# A minibinder at the loops and strands of anaphase-promoting complex subunit 10

A loop tyrosine is the most conspicuous residue of this site on anaphase-promoting complex subunit 10 from Wallemia. Nearby lie a second loop, carrying a threonine and consecutive arginines, and a stretch close to the N-terminus. The binder was a 66-residue miniprotein. All structures and binding outcomes here were computed, and none was measured.

Target sequence: MGKSNLSSIAQWSVSSFKEGNGLECLMDPNVDTVWQSDGPQPHLITLQFTRRVSVNQVSIYFDHALDDSYTPKTFSIRAGTYLGDLQEIRHIELNQPRGWHHFALDNETRDVSSLTKNLDDSDGLSDEAKPITAFVVQLAILTNHLNGKDSHVRGLAFFAPAE

Starting binder: MKIKKYGNKLSVLNDDYMALVDEKGILSLPPYPPSVDISDAKTDEEIIKKAAEFFEKNIGEEWKLN

Modelled complex:
Amino acid sequence: MGKSNLSSIAQWSVSSFKEGNGLECLMDPNVDTVWQSDGPQPHLITLQFTRRVSVNQVSIYFDHALDDSYTPKTFSIRAGTYLGDLQEIRHIELNQPRGWHHFALDNETRDVSSLTKNLDDSDGLSDEAKPITAFVVQLAILTNHLNGKDSHVRGLAFFAPAE
Amino acid sequence: MKIKKYGNKLSVLNDDYMALVDEKGILSLPPYPPSVDISDAKTDEEIIKKAAEFFEKNIGEEWKLN
């Protein structure tokens, strides 16, 4: 069964954005549009839900060939009840990513981050790992390729397990 | 129910739902349509009471994720 995309029921926010390259460019399913940060690291994209959700996957679109030093290299996926209690679920480092990348999110991966590390392919989700539950999920971009400061993200989606 | 504050953001939550209160005192559950003006609530206790009434009145099957 397919996963449920949670993006449409979230309240989205970002820590910063460059005029013309704001949050609307990221929420747009067209990956040719790009959100660009305009502030200090870490760069934050936050989804808040007014209902507790189960989340088992995040998918992020990168294009190192287009974005060069704006391409994120290391980032953290965080989740919690409100902005003040977020905990890191995954810490990820990528090498020159291109395309959609899919990362499993579950309570077991908080202790072990070895399940999804492909840079060339999305291996997709670990199989029946238990999803996390949260009111808030966050992507925190810690570093970029080539020591870049501001980041680009062209697509981002969080998914619930199929019902 | 609990109130959570972070910066100037205020939320009221139970085990299943987190209502947001905006700067005008409107309590809602975006993206779902119902909302209520609670700007006359002066204490956390009044806010919780109004939020509980809002949840009881408005939470139903249309709020469940698919």

In the starting model, the binder's Lys4 and Tyr6 lay against the target's Tyr82. The binder's backbone from Asp15 to Met18 made hydrogen bonds with target Arg52 and Thr50, and its Tyr17 rested on target Arg51. Binder Leu20, Leu29 and Pro30 also gathered around Thr50, while Pro31 and Leu65 reached the target's Ile9. Each variant was made from the best design so far and compared with it.

## The binder's strands against Tyr82 and Thr50

With Y6F, the binder likely ranked below the starting design. Tyr6, on the binder's first strand, had packed against target Tyr82, Leu83 and Gly84, whereas the variant could not be placed reliably. Only a hydroxyl was removed, so that group may matter, although no hydrogen bond from it was seen.

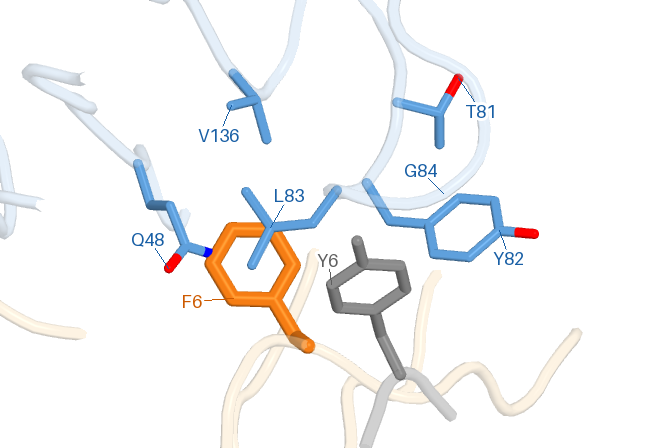
Y6F laid onto the earlier pose near target Tyr82, Leu83 and Gly84, with the old side chain gray, the new one orange and target residues blue. Here and below, any dashes link polar atoms that lie close in one sampled model; some don't hold up in repeat predictions, and the text doesn't count them.

The predicted effect of M18D on binding was negative. Met18, on the third strand, had paired its backbone with target Thr50 and laid its side chain over Thr50 and Phe135. With aspartate, no convincing complex emerged. A short, charged group is probably a poor cover for a phenyl ring.

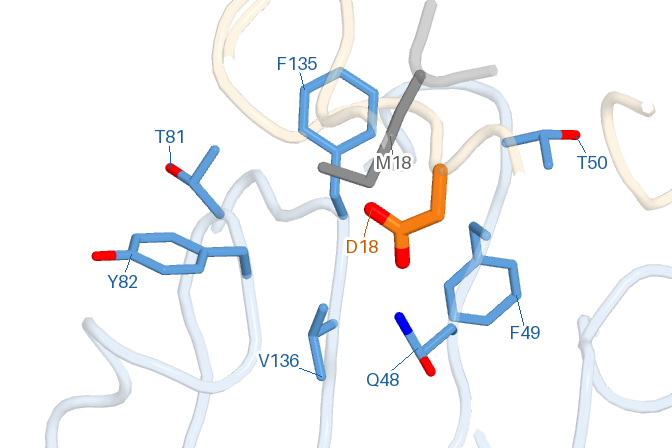
M18D laid onto the earlier pose, near target Thr50 and Phe135.

Carrying Y6V and K64V, the binder was expected to attach less firmly. Its position became uncertain, and valine would struggle to span the Tyr82 loop as Tyr6 had. Binder Lys64 had no lasting target contact, which makes position 6 the likelier cause, though the pair was not separated.

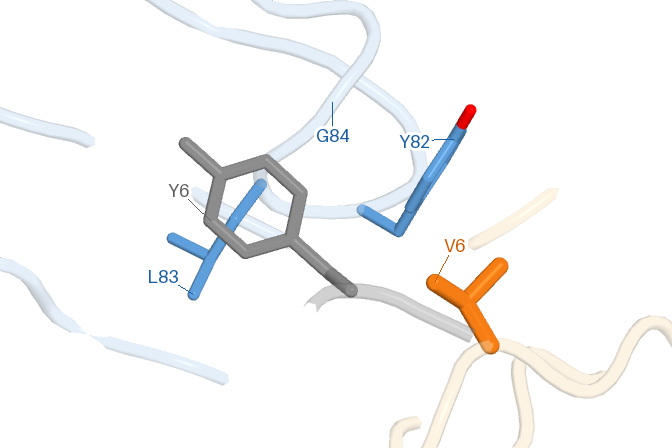
Y6V laid onto the earlier pose, near target Tyr82, Leu83 and Gly84.

## The binder's loops and the surface around Thr50

On this prediction, P30M with L65E would make binding weaker. The binder's Pro30 had touched target Gln11 and hydrogen-bonded through its backbone to Thr50, while Leu65 had leaned on Ile9. The variant found no dependable pose. Either loosening the proline loop or putting a charge beside isoleucine could have been responsible.

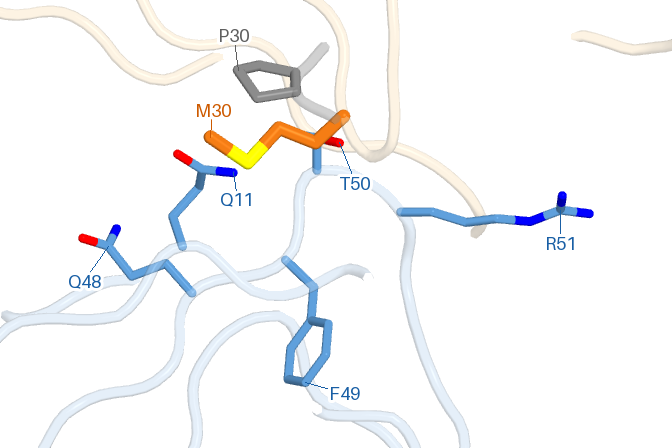
P30M laid onto the earlier pose, near target Gln11 and Thr50.

The P31M variant showed essentially unchanged binding in the model. Where proline had packed on target Ile9, methionine also reached Ala10 and Gln11. Binder Leu20 and Pro30 picked up target Gln48, and Met18 added a backbone hydrogen bond to Thr50, but Leu29 left Thr50. The broader contact brought no clear gain, and the mutation was not kept.

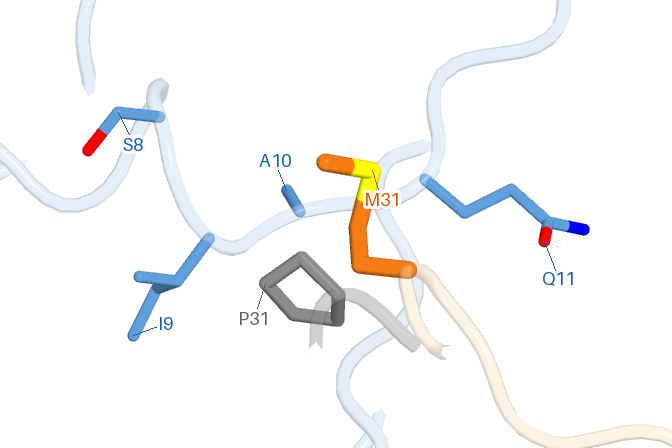
P31M beside target Ile9, Ala10 and Gln11.

M18Q with N66R presumably made the binder inferior to the best design so far. The docking became unreliable. Glutamine approaches methionine in length but would bring a polar amide to target Phe135, echoing the aspartate result. The binder's terminal Asn66 had no persistent contact, but its replacement cannot be ruled out as a cause.

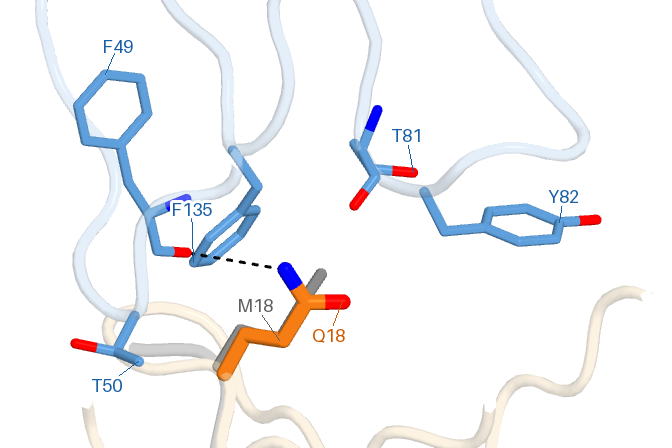
M18Q near target Thr50 and Phe135.

With P30F and K64R, the binder likely ranked lower. Pro30's contacts with target Gln11 and Thr50 gave way to an ill-defined complex. Phenylalanine adds bulk and lacks proline's backbone constraint, so it seems a more plausible cause than the conservative swap at binder position 64, though neither was tested alone.

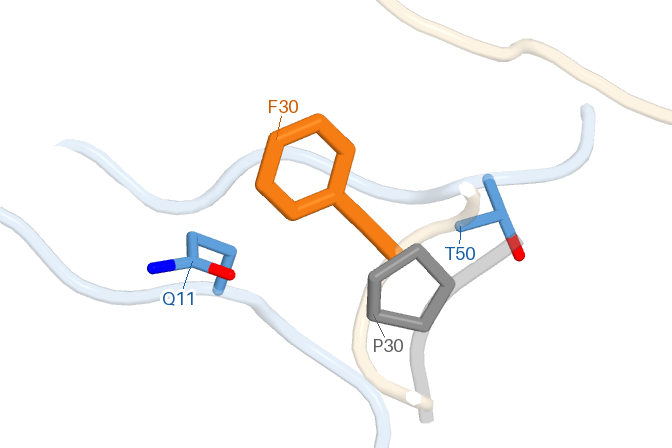
P30F near target Gln11 and Thr50.

The computed effect of L29Y was negative. Leu29, in the same binder loop, had packed against target Thr50, and with tyrosine the binder had no trustworthy placement. A long, rigid ring may be hard to fit where several binder residues converge on a small threonine.

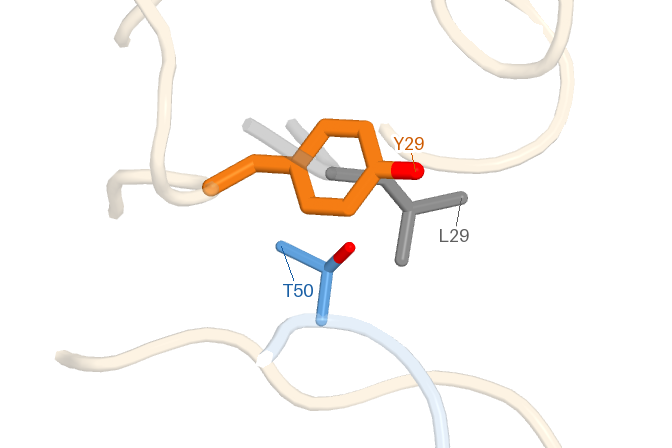
L29Y near target Thr50.

## The Tyr82 loop and the N-terminal stretch

Carrying Y6M, the binder was predicted to hold less firmly. Tyrosine's packing on target Tyr82, Leu83 and Gly84 was replaced by no well-defined arrangement. Taken with phenylalanine and valine, this suggests that hydrophobicity is insufficient here and that the whole phenol is preferred.

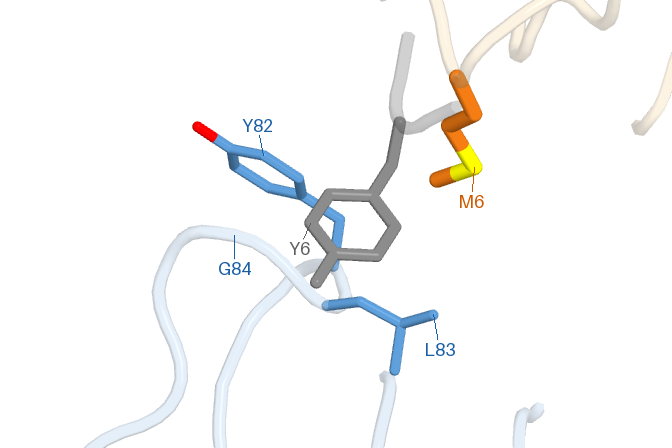
Y6M near target Tyr82, Leu83 and Gly84.

By the calculation, P30Q would weaken binding. Glutamine offers hydrogen-bonding groups to the polar Gln11 and Thr50 of the target, yet the model could not settle on a pose. The original bond to Thr50 came from the binder's backbone, which proline may have held in the required shape.

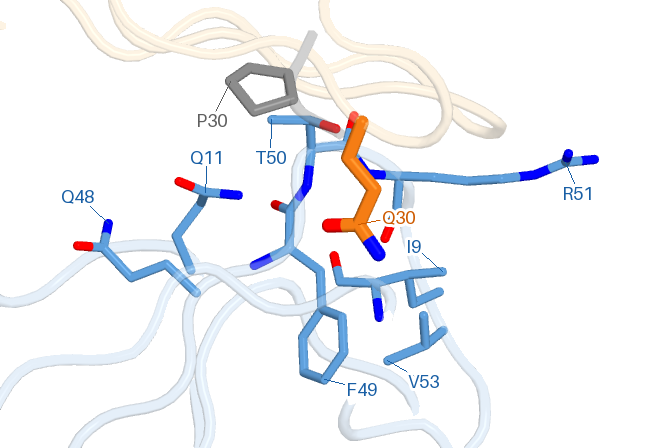
P30Q laid onto the earlier pose, near target Gln11 and Thr50.

The L65F variant showed much the same predicted binding and was set aside. Leucine, near the binder's C-terminus, had touched target Ile9, while phenylalanine kept no regular contact. That peripheral packing therefore looked dispensable.

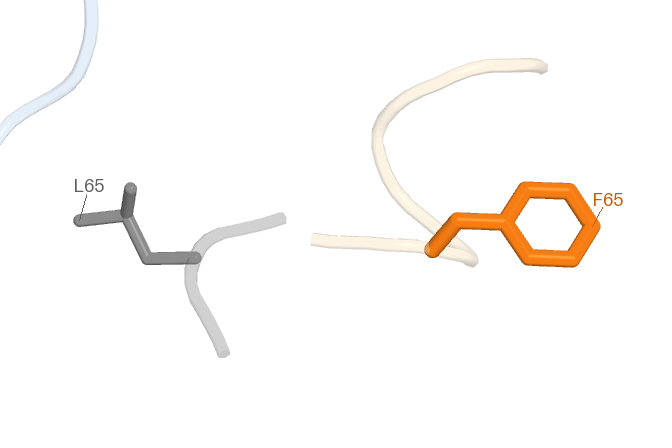
L65F, with the old binder laid onto the new pose and no target residue close enough to draw.

P30A presumably left the binder inferior to the best design so far. The pose that had placed Pro30 against target Gln11 and Thr50 became doubtful. Alanine is too small to crowd the site, so the loss of proline's ring, with its rigidity and packing surface, best accounts for all the substitutions here.

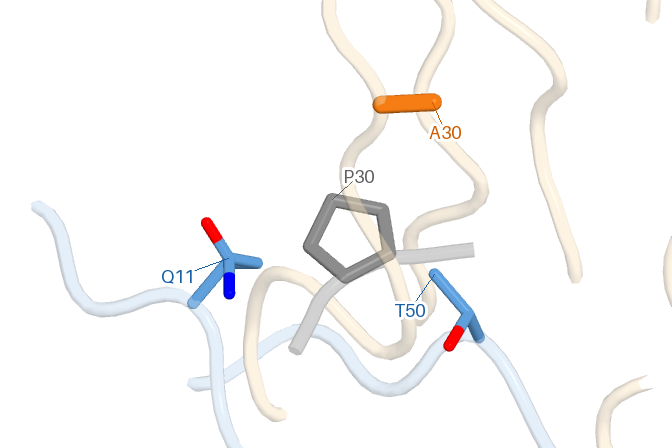
P30A laid onto the earlier pose, near target Gln11 and Thr50.

## The binder loop along Arg51 and Arg52

With D15E, the binder likely ranked alongside the best design so far, and aspartate stayed. Both residues hydrogen-bonded to target Arg52 through the binder's backbone. Lengthening the acidic side chain evidently left that main-chain interaction undisturbed.

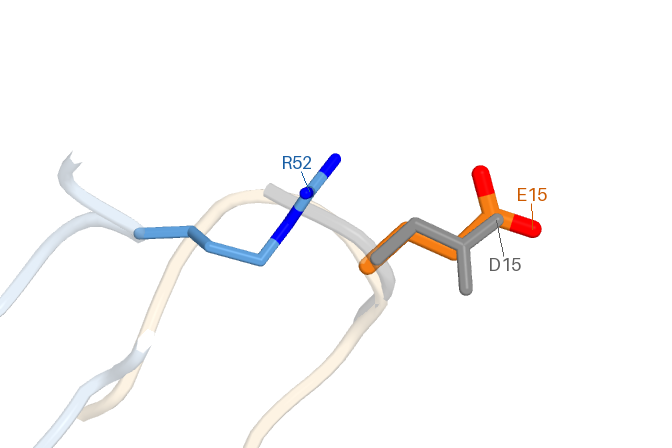
D15E beside target Arg52.

The modelled effect of D15T with L29I was negative. Asp15 had bonded to target Arg52 and Leu29 had packed on Thr50, but the variant could not be positioned with assurance. Both new residues branch close to the backbone, which could distort their loops, and threonine also removes a negative charge near arginine. Their contributions cannot be separated.

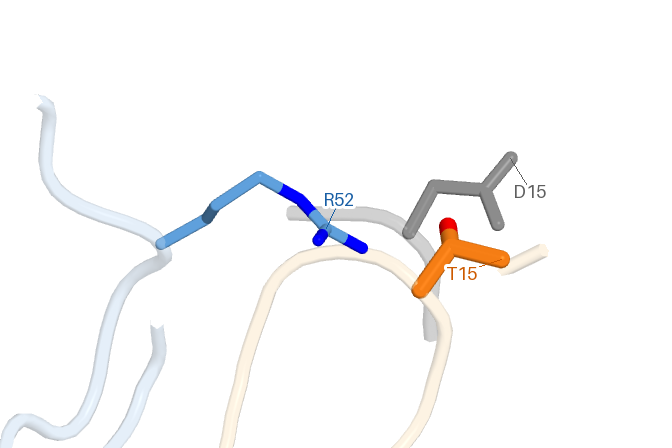
D15T near target Arg52.

Carrying Y17F and L29K, the binder was expected to attach more weakly. Tyr17 had lain against target Arg51 and Leu29 against Thr50, and no credible pose remained. Lysine brings a positive charge toward an arginine-bearing loop, and the lost hydroxyl might also matter. Either way, every variant replacing Leu29 had fared worse.

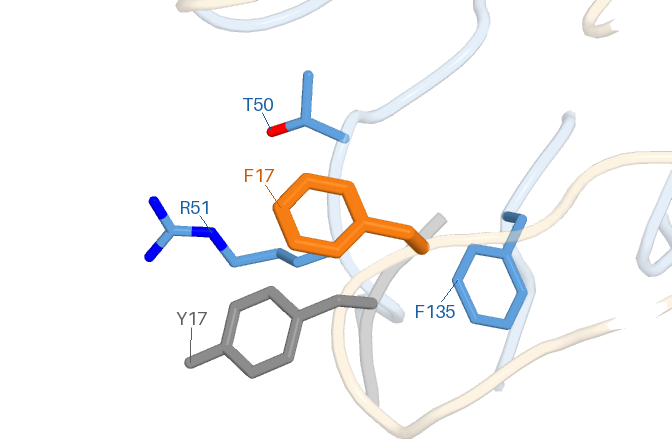
Y17F near target Thr50, Arg51 and Phe135.

On this prediction, D16E with V36T would make binding far stronger, and the variant became the best design so far. Glu16 kept aspartate's backbone pairing with target Arg52, and binder position 36 had no sustained target contact before or after. Binder Leu20 and Pro30 gained packing on target Gln48, and Met18 added a backbone hydrogen bond to Thr50.

Those same additions had accompanied P31M without benefit, so the contacts do not explain the large gain. A longer acid might suit the neighboring arginines, or threonine might favor the binder's fold, but neither mutation can be credited alone.

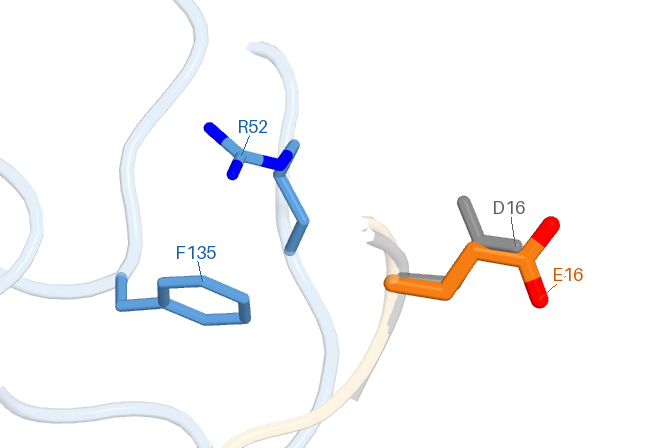
D16E near target Arg52 and Phe135.

## The edges of the interface

The P31G variant, built on D16E and V36T, showed better predicted binding and was carried forward. In that background proline had packed on target Ile9, Ala10 and Gln11, which glycine only grazed. Binder Pro30 let go of Gln11 and gained a backbone hydrogen bond to Thr50, Met18 lost its extra bond to Thr50, and the binder's helical Phe55 came to rest on that threonine. Glycine's freedom may have let the loop settle around Thr50, an adjustment that methionine would allow less readily.

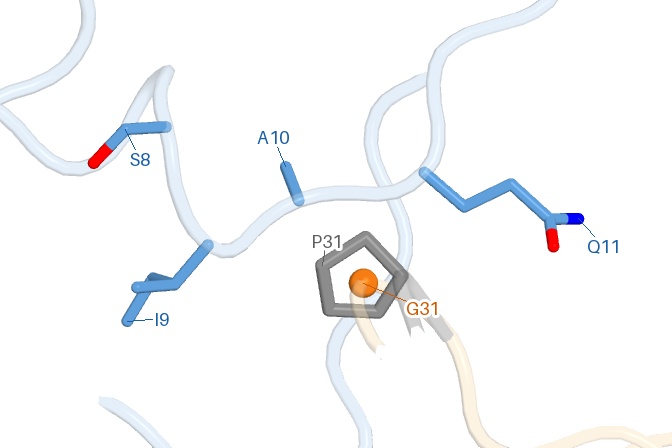
P31G beside target Ile9, Ala10 and Gln11.

S28Q presumably left the binder on par with the best design so far. Serine, on the fourth strand, had only brushed target Gln11, whereas glutamine reached it with a hydrogen bond. Such a bond may do little more than replace one with water, and the mutation was not retained.

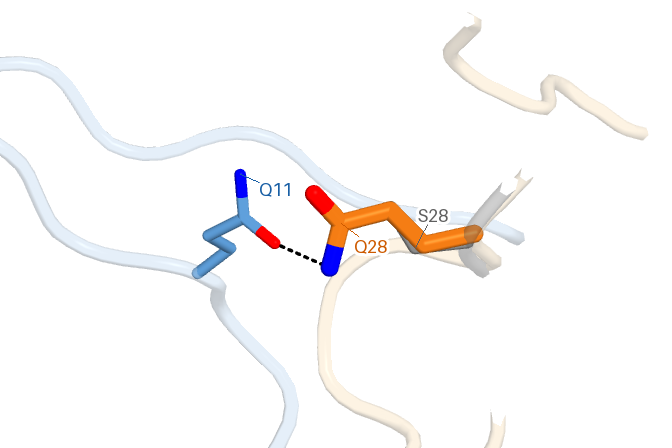
S28Q beside target Gln11.

With K5E, the binder likely ranked level with the best design so far, so lysine remained. Both side chains, on the first strand, scarcely met target Tyr82, which probably explains why reversing the charge mattered so little. Binder Leu13 lost its packing on target Thr81 without apparent cost.

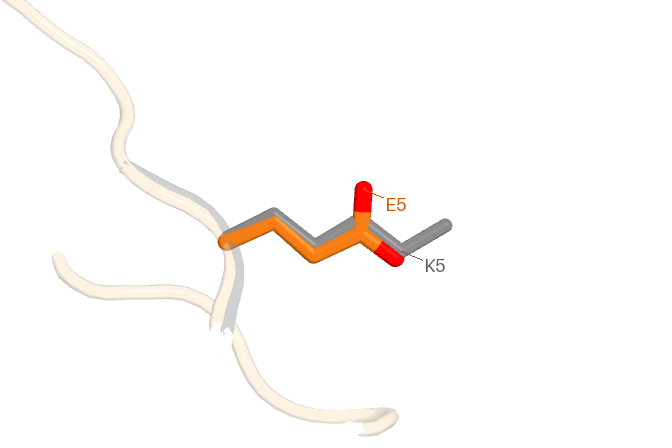
K5E, with no target residue close enough to draw.

## The interface as a whole

The best design overall carried D16E, V36T and P31G. It was predicted to bind far better than the starting design, with a confidently modelled interface.

Final binder: MKIKKYGNKLSVLNDEYMALVDEKGILSLPGYPPSTDISDAKTDEEIIKKAAEFFEKNIGEEWKLN

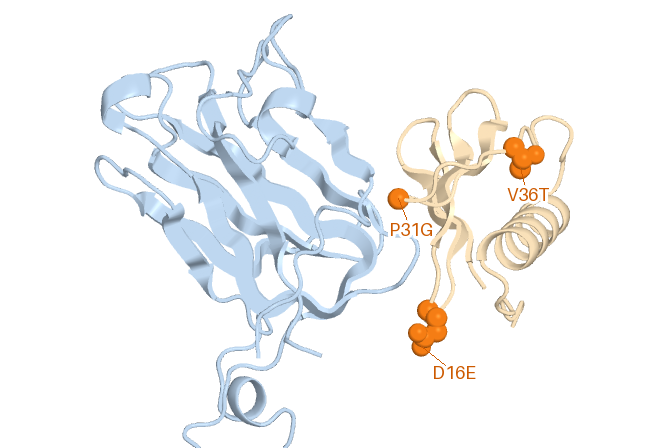
The final complex, with the target pale blue, the binder pale orange and the side chains that differ from the start as orange spheres.

The predictions favor a binder that follows the target's Thr50 to Arg52 loop with its backbone, bonding from positions 15 and 16 to Arg52 and from 18 and 30 to Thr50. They favor acidic residues at 15 and 16, with glutamate at 16 supported only together with Thr36. Around Thr50 they prefer close, largely nonpolar packing: Met18 reaching target Phe135, Leu20 on Gln48, Leu29 and Phe55 on the threonine itself, and a rigid Pro30 followed by a flexible Gly31.

In the final model, target Arg51 was met by packing from binder Tyr17, a hydrogen bond from Tyr32 and a salt bridge from Glu61, though none was tested in isolation. At the target's Tyr82 loop, the predictions favor a full tyrosine at binder position 6.

The changes to avoid, on these predictions, are replacing Tyr6 or Pro30, making position 18 polar, and putting a bulky ring at 29. Extra contacts with the target's Ile9 to Gln11 stretch offered little, and the favored design gave up packing there while closing around Thr50.